Scientist: The target is a helix-turn-helix transcriptional regulator from an unclassified Streptomyces, possibly just one domain of it: MPRTFSGPALRTARRSAGLTVPELAAAVGRSQWTIYRTEQGRVPVPVDLADALAEAVNVQLEALLYADPLAVVA

The starting antibody Fv, numbered sequentially along each chain, is: VH: QVQLQQSGPELVRPGVSVKISCKGSGYTFTSFLMHWVKQSHAKSLEWIGVFFDKNARTNYNQKFKGRATMTVDKSSSTAYMELARLTSEDSAIYYCARKETSDNYFTPKEYWGQGTSVTVSS VL: DIVLTQSPASLAVSLGQRATISCRASESLNEDGENVYNWFQQKPGQPPKLLISAPSGRISGVPARFIGSGSGTDFSLNIHPVEEDDTAMYFCQQIQQFPYTFGGGTKLEIK

This is the structural model for those sequences.
Amino acid sequence: MPRTFSGPALRTARRSAGLTVPELAAAVGRSQWTIYRTEQGRVPVPVDLADALAEAVNVQLEALLYADPLAVVA
Amino acid sequence: QVQLQQSGPELVRPGVSVKISCKGSGYTFTSFLMHWVKQSHAKSLEWIGVFFDKNARTNYNQKFKGRATMTVDKSSSTAYMELARLTSEDSAIYYCARKETSDNYFTPKEYWGQGTSVTVSS
Amino acid sequence: DIVLTQSPASLAVSLGQRATISCRASESLNEDGENVYNWFQQKPGQPPKLLISAPSGRISGVPARFIGSGSGTDFSLNIHPVEEDDTAMYFCQQIQQFPYTFGGGTKLEIK
């Protein structure tokens, strides 16, 4: 099954990177509403946006996905 | 009371660069995004890019990438945008626009400089 | 790039009537049931001034007679009743994705 993007993991990673929602939005070239809704888990996240988000918050993409039963949460 | 004061008009020849300043005053909190916008004499508006005060990160409109350079001198509270290799198509008014970056994105605040006229004579 | 097409290019309206300015986006600006766009006013000799930032609404200090509406790709700014002070250029803007883009502008005059 495809792994699902974790809005809560993104929020945690963003805050750890010291970024506000408007700052993350500008870093990935999207609206702050996109970031807000993404963190709430209310919208699908395309792969290219997911990659840009991971880069912007300086984590591996895997850290922003719901945990695989065999994976360690980053 | 937030104010952005831009440098004065520029009259330049083709092929040179211009560096526009945007000095901020009237507040003490530091986190912001500085946008730069071009307005040609046809009134059309074009976004040049954004500079992140927090970490000096930049994102440029691809149309201006490689010609425009945005910087900030924090000690003087002054943002700069330098545009290289000017042509007559670059004759325009250039604005700086400061966007507040607090987590409260439900009440956006945005402050604009008065604009800097650049005229590229042939 | 997301293209914004404004219409009309210019508009003359009598005091007290309704002015309607349209903006059409080349892609939907709907984000999870909310429409995300900006409207700017620019008076002669001044920088643009943000009037409306949807979905949040009118910016503080902007009169209630300025109303933004629309969905998907079609948005409008309604000004009712129109006052002398409303003579300006008006621009829509999308901030959904880089590069941020503006509509071509609409000149509103009071006749």
């Amino acid at each position: 099954m495809p792994r699902t993007f974790s809005g809560p993991a993104l929020r945690t990673a963003r805050r750890s990177a010291g970024l506000t929602v408007p700052e993350l939005a500008a870093a990935v070239g999207r609206s702050q509403w996109t970031i807000y809704r993404t963190e709430q888990g209310r919208v699908p996240v395309p792969v290219d946006l997911a990659d840009a988000l991971a880069e912007a918050v300086n984590v591996q993409l895997e850290a922003l996905l719901y945990a695989d039963p065999l994976a360690v949460v980053a | 009371q937030v104010q952005l004061q831009q440098s004065g008009p520029e009259l330049v020849r083709p092929g040179v660069s211009v560096k526009i300043s945007c000095k901020g005053s009237g507040y003490t909190f530091t986190s912001f995004l500085m946008h730069w916008v071009k307005q040609s004499h046809a009134k059309s508006l074009e976004w040049i890019g954004v500079f992140f005060d927090k970490n000096a990160r930049t994102n440029y409109n691809q149309k201006f990438k490689g010609r425009a350079t945005m910087t900030v001198d924090k000690s003087s509270s002054t943002a700069y945008m330098e545009l290289a290799r000017l042509t007559s198509e670059d004759s325009a008014i250039y604005y700086c626009a400061r966007k507040e970056t607090s987590d409260n994105y439900f009440t956006p605040k945005e402050y604009w400089g008065q604009g800097t006229s650049v005229t590229v004579s042939s | 790039d997301i293209v914004l097409t404004q219409s009309p290019a210019s508009l003359a309206v009598s005091l007290g009537q309704r002015a309607t300015i349209s903006c059409r986006a080349s892609e939907s600006l709907n984000e999870d049931g909310e429409n995300v766009y900006n409207w700017f006013q620019q008076k002669p000799g001044q920088p643009p001034k943000l009037l409306i930032s949807a979905p949040s609404g009118r910016i503080s200090g902007v009169p209630a007679r300025f109303i933004g509406s629309g969905s998907g790709t079609d948005f409008s700014l309604n000004i009712h009743p129109v006052e002398e002070d409303d003579t300006a250029m008006y621009f829509c803007q999308q901030i959904q994705q880089f590069p941020y883009t503006f509509g071509g502008g609409t000149k509103l005059e009071i006749k």

Where does it sit?

Colleague: Mainly on the target's helices from Val21 to Val28 and Gln32 to Arg37, and the loop between them. VH covers Glu23, Ala26 and Ala27 and reaches Tyr36, while VL meets Gly29, Ser31, Trp33 and Arg37. All structures and binding effects here are computed estimates, and none is measured.

Scientist: Does the Fv bind better with VL S56L?

Colleague: No, predicted binding is about the same. Ser56 in CDR-L2 only grazes the target's Trp33, and leucine makes no lasting contact, so its larger hydrophobic side chain seems to find nothing to cover. The parent sequence stays.

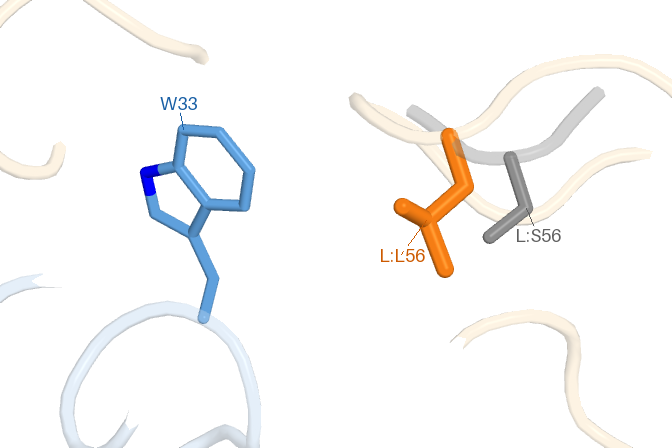
VL S56L beside target Trp33, with the old side chain gray, the new one orange and target residues blue. Throughout, dashed lines are the polar contacts of just the one model drawn; the text follows the consensus of the predictions, so the two can differ.

Scientist: What do VH K99T and T101V together do to affinity?

Colleague: They lower it sharply in the prediction. In the parent's CDR-H3, Lys99 merely brushes the target's Gln32, while Thr101 rests against Glu23 and hydrogen-bonds through its backbone to Thr20. Valine has threonine's shape without the hydroxyl, which may suit that acidic neighbour poorly. This candidate has no reliable placement on the target, though, so its contacts cannot confirm that.

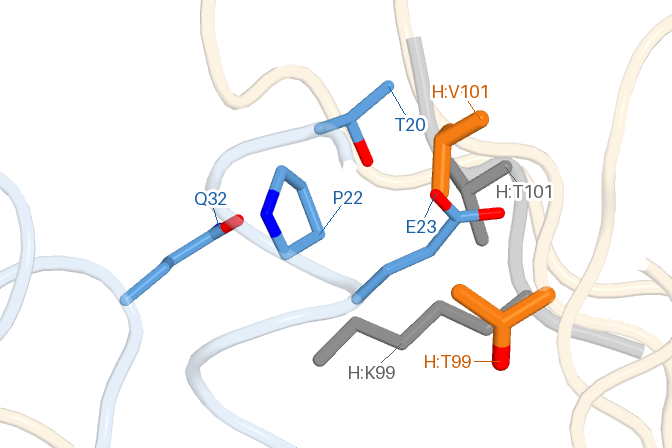
VH T101V and K99T with target Thr20, Pro22, Glu23 and Gln32.

Scientist: With VH R57K and VL E31D, would the Fv lose grip?

Colleague: Yes, its grip is expected to loosen, and its position becomes uncertain. VH Arg57 in CDR-H2 lies against the target's Ala27, and VL Glu31 in CDR-L1 hydrogen-bonds to the target's Ser31 and Thr34. Both substitutions preserve charge but shorten reach, and either could be responsible.

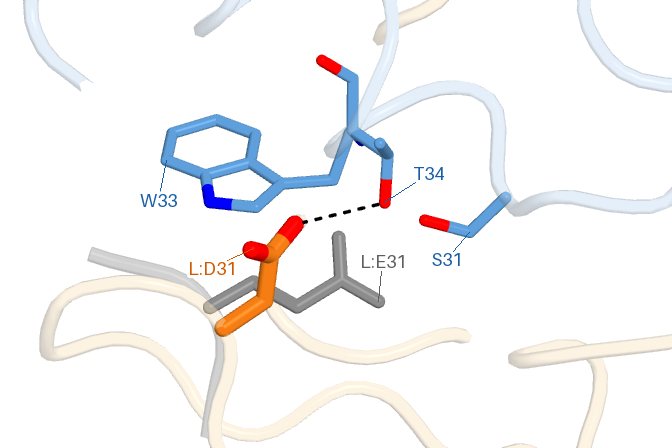
VL E31D with target Ser31, Trp33 and Thr34.

Scientist: What is the verdict on VH S31P with F106T?

Colleague: Neutral, as modelled. Proline in CDR-H1 gives up serine's hydrogen bond to the target's Glu23. Threonine in CDR-H3 loses phenylalanine's packing against the target's Trp33 and Tyr36, but forms a backbone hydrogen bond to Gln32. VH Asp103 also gains a salt bridge to the target's Arg15, so gains may offset losses. The parent sequence is unchanged.

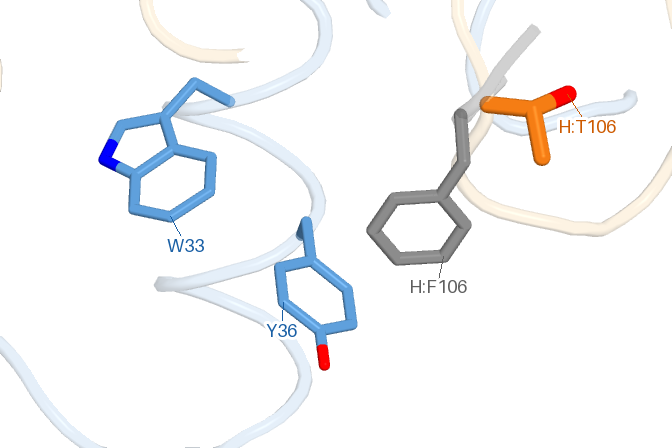
VH F106T with target Trp33 and Tyr36.

Scientist: Would you expect VH T101H with VL Y100I to destabilise the complex?

Colleague: Yes, it is predicted to be much less stable, with no dependable arrangement. Histidine may be too bulky where VH Thr101 fits against the target's Glu23. Isoleucine also removes the CDR-L3 tyrosine ring that lightly touches the target's Ala26 and Arg30, so the cause remains open.

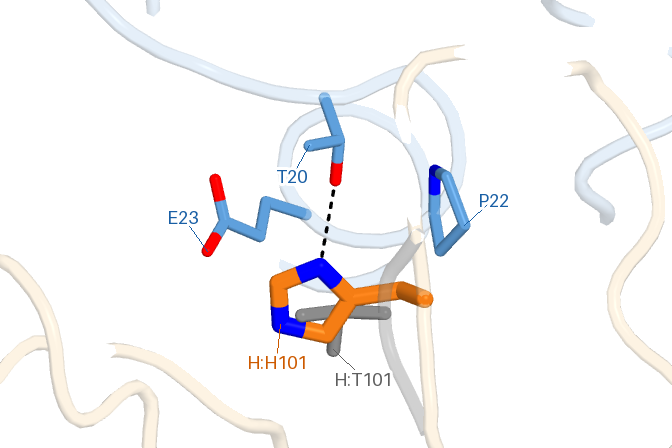
VH T101H with target Thr20, Pro22 and Glu23.

Scientist: Does the Fv bind better with VH F52I and F106Y?

Colleague: Yes, far better in the prediction, and this becomes the parent sequence. Ile52 in CDR-H2 covers the same target residues as phenylalanine: Glu23, Ala26 and Ala27. Tyr106 loses the packing on Trp33 and Tyr36 and has no stable contact. Meanwhile VH Leu33 reaches the target's Glu23, VH Asn59 bonds to the Ala27 backbone, and VL Glu34 meets Trp33. A smaller side chain at 52 may let the helix settle closer, but neither substitution can be credited alone.

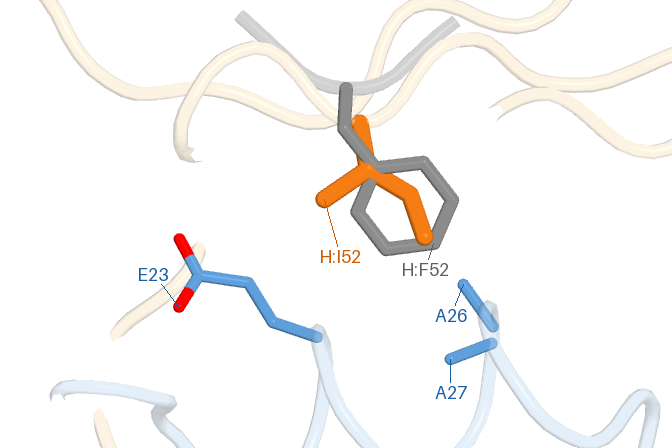
VH F52I with target Glu23, Ala26 and Ala27.

Scientist: What do VH R57Y and VL V36A do to affinity?

Colleague: Predicted affinity falls steeply. In this parent, VH Arg57 forms a salt bridge with the target's Glu55, whereas uncharged tyrosine just rests on Ala27. Alanine in CDR-L1 gives up valine's packing against the target's Trp33, and VL Asp32 loses its salt bridge to Arg42. Both charge pairing and hydrophobic cover probably suffer.

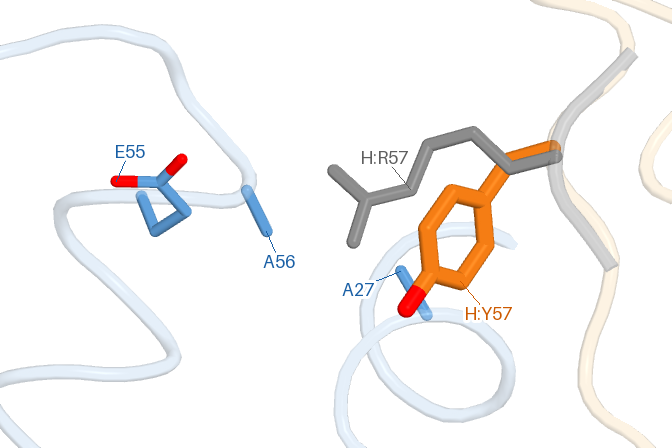
VH R57Y with target Ala27, Glu55 and Ala56.

Scientist: Would a candidate with VH S31L and VL E31D lose grip?

Colleague: Yes, the modelled grip loosens. At VH 31, both side chains only skim the target's Glu23. VL Asp31 keeps its bonds to the target's Thr34 but loses those to Ser31 and Trp33, and neighbouring VL Asp32 lets go of Arg42. Both candidates carrying E31D fare worse, which suggests glutamate's length matters, though neither isolates it.

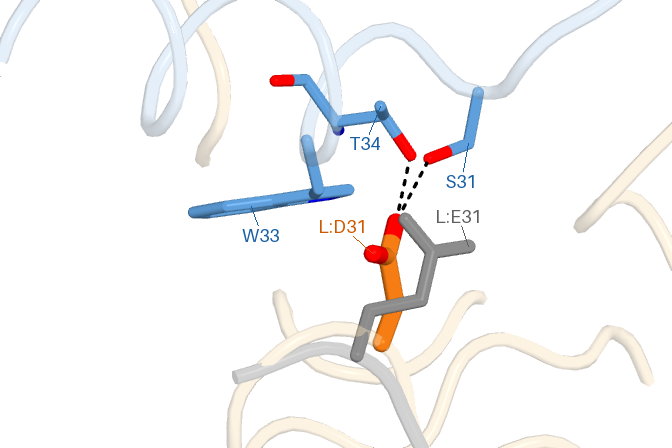
VL E31D with target Ser31, Trp33 and Thr34.

Scientist: And the verdict on VL Q96K with F98T?

Colleague: Beneficial in the prediction, so both join the parent sequence. In CDR-L3, Lys96 loses glutamine's backbone hydrogen bond to the target's Ser31. Thr98 gives up phenylalanine's contact with Ala26 but keeps the packing and backbone bond at Gly29. VL Tyr100 now bonds to the target's Arg30 backbone, and VL Val36 meets Ser31, although VL Glu31 loses two hydrogen bonds. Removing the ring may let the loop fit the target's turn better.

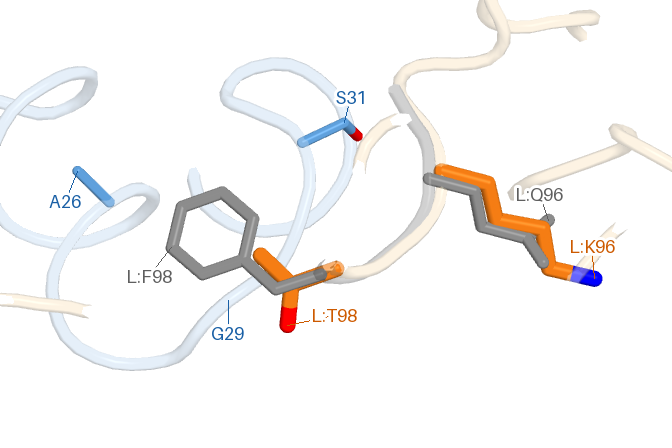
VL F98T and Q96K with target Ala26, Gly29 and Ser31.

Scientist: Would VL D32S with T98N destabilise the complex?

Colleague: No, predicted stability holds steady, and the parent sequence stays. Ser32 in CDR-L1 loses the salt bridge to the target's Arg37, but still lies against it and makes backbone hydrogen bonds to Arg37 and Trp33, which may compensate. Asn98 holds the target's Gly29 just as threonine does.

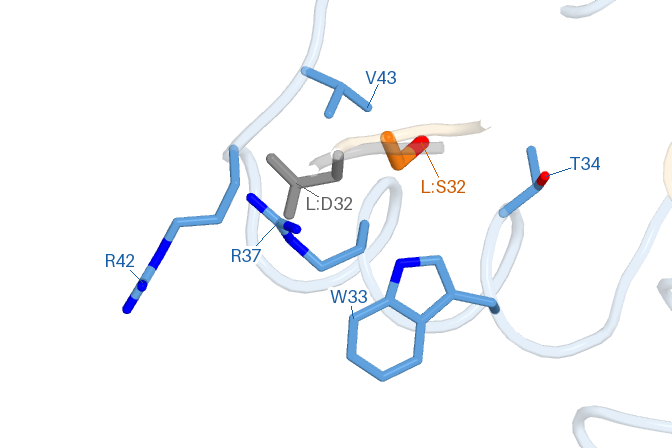
VL D32S with target Trp33, Thr34, Arg37, Arg42 and Val43.

Scientist: Does the Fv bind better with VH I52T and D103Y?

Colleague: No, predicted binding is much worse, and no convincing placement emerges. Threonine puts a hydroxyl where Ile52 covers the target's nonpolar Ala26 and Ala27. Tyrosine removes the CDR-H3 charge that pairs with the target's Arg14 and Arg15. Either could be costly.

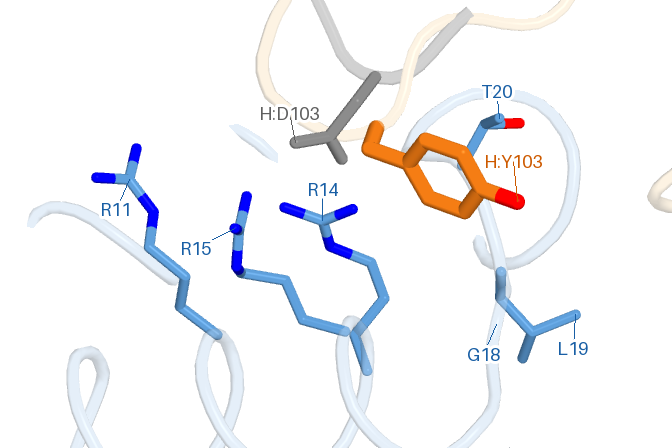
VH D103Y with target residues including Arg14, Arg15 and Thr20.

Scientist: What does VL K96H do to affinity?

Colleague: It lowers the computed affinity. Both side chains sit at the fringe of the target's Gly29, Arg30 and Ser31. VL Glu31 and Ile95 regain hydrogen bonds, while VH Arg57 loses its bond to the target's Glu55 backbone and VL Val36 leaves Ser31. Lysine is favored, but this mixed exchange doesn't clearly explain why.

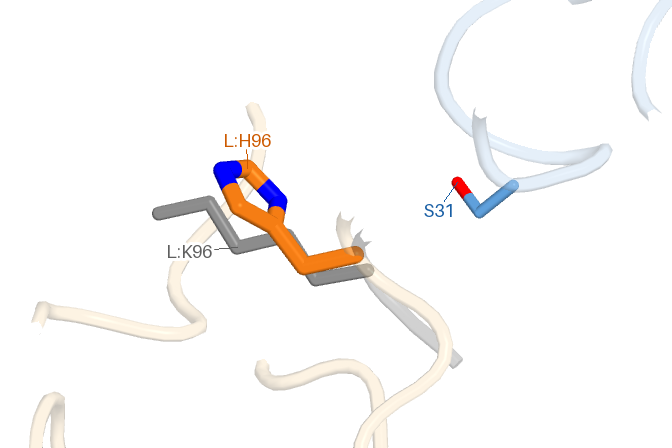
VL K96H beside target Ser31.

Scientist: Would VH R57G with VL T98L cost the Fv its grip?

Colleague: Yes, its predicted grip loosens greatly, and it shifts on the target. Glycine removes the arginine side chain that reaches the target's Glu55, Ala56 and Asn58. Leu98 still touches Gly29 but loses the backbone bond. VH Thr101 comes off the target's Glu23, and VH Asp53 moves near it, bringing like charges together. Losing holds on both chains plausibly allows the slip.

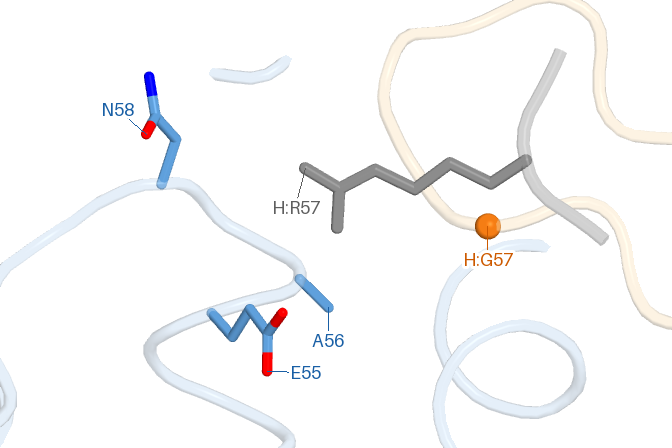
VH R57G with target Glu55, Ala56 and Asn58.

Scientist: What is the verdict on VH Y106N with VL I95T?

Colleague: Detrimental, by the prediction. Before and after, VH 106 is only just in touch with the target's Gln32, and VL 95 with Arg30 and Ser31. VL Glu31 and Lys96 even gain hydrogen bonds to the target's Ser31, so contacts don't explain the decline. The larger original side chains may support the CDR3 loops.

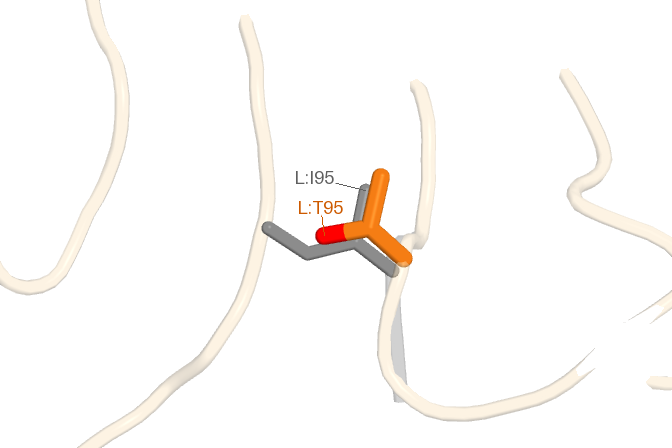
VL I95T, with no target residue close enough to be drawn.

Scientist: Would you expect VH K99I to destabilise the complex?

Colleague: No, modelled stability stays about the same, and the parent sequence keeps lysine. Isoleucine loses only a glancing contact with the target's Gln32. The charge seems dispensable, which points toward T101V in the earlier pair, although threonine at 99 is never seen alone.

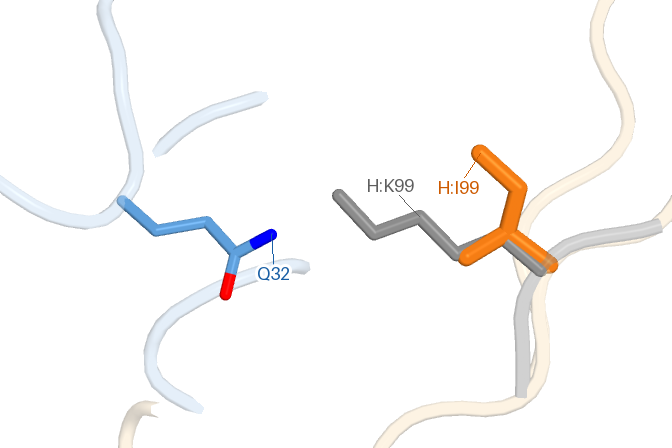
VH K99I beside target Gln32.

Scientist: Does the Fv bind better with VL T98S?

Colleague: Yes, it is predicted to bind better, and the substitution is kept. Serine preserves the packing and backbone bond at the target's Gly29, and VL Glu31 gains packing against Trp33. Dropping a methyl group may ease the fit at this turn, though the contacts change little.

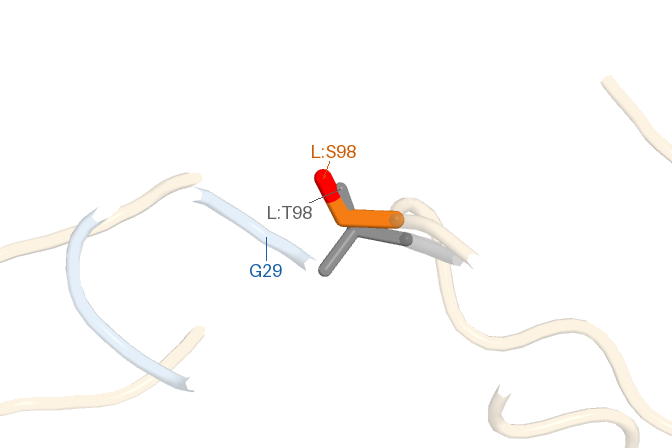
VL T98S beside target Gly29.

Scientist: Which sequence is best overall?

Colleague: That one, with VH F52I and F106Y and VL Q96K and F98S. It has a confidently modelled interface and is predicted to bind far better than the start: VH: QVQLQQSGPELVRPGVSVKISCKGSGYTFTSFLMHWVKQSHAKSLEWIGVFIDKNARTNYNQKFKGRATMTVDKSSSTAYMELARLTSEDSAIYYCARKETSDNYYTPKEYWGQGTSVTVSS VL: DIVLTQSPASLAVSLGQRATISCRASESLNEDGENVYNWFQQKPGQPPKLLISAPSGRISGVPARFIGSGSGTDFSLNIHPVEEDDTAMYFCQQIKQSPYTFGGGTKLEIK

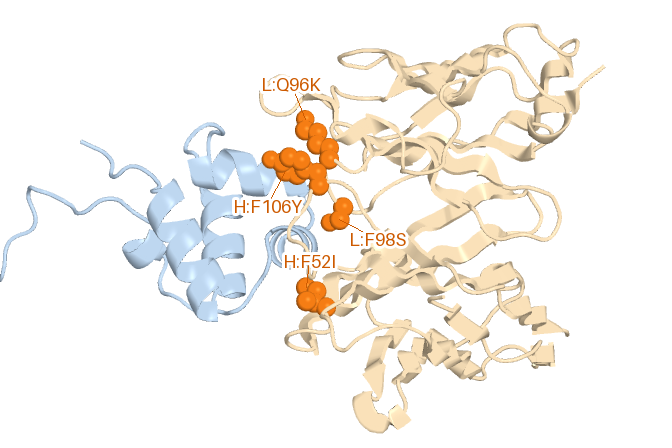
The whole final complex, with the target pale blue, the Fv pale orange and side chains that differ from the start as orange spheres.

Scientist: So what does this target want from a binder?

Colleague: The predictions favor aliphatic cover over its Glu23, Ala26 and Ala27, from VH Leu33 and Ile52, with a small polar VH Thr101 bonding to Glu23. They favor a long VH Arg57 reaching the target's Glu55 and Asn58. VH Tyr106 ends up against the target's Tyr36 and Gln32.

In VL, they favor a small serine at 98 with its backbone bonded to the target's Gly29, lysine over histidine at 96, and Tyr100 reaching the Arg30 backbone. VL Val36 covers the target's Trp33, and Glu31 reaches Trp33 and Thr34. VL Asp32 pairs with the target's Arg37 and Arg42, though serine appears tolerable, as do leucine at VL 56 and isoleucine at VH 99.

They argue against replacing VH Arg57 or Thr101, shortening VL Glu31 or Val36, making VH 52 polar, or removing the charge at VH 103. Those warnings all come from paired substitutions, so they are less certain than the preferences for VL Ser98 and Lys96.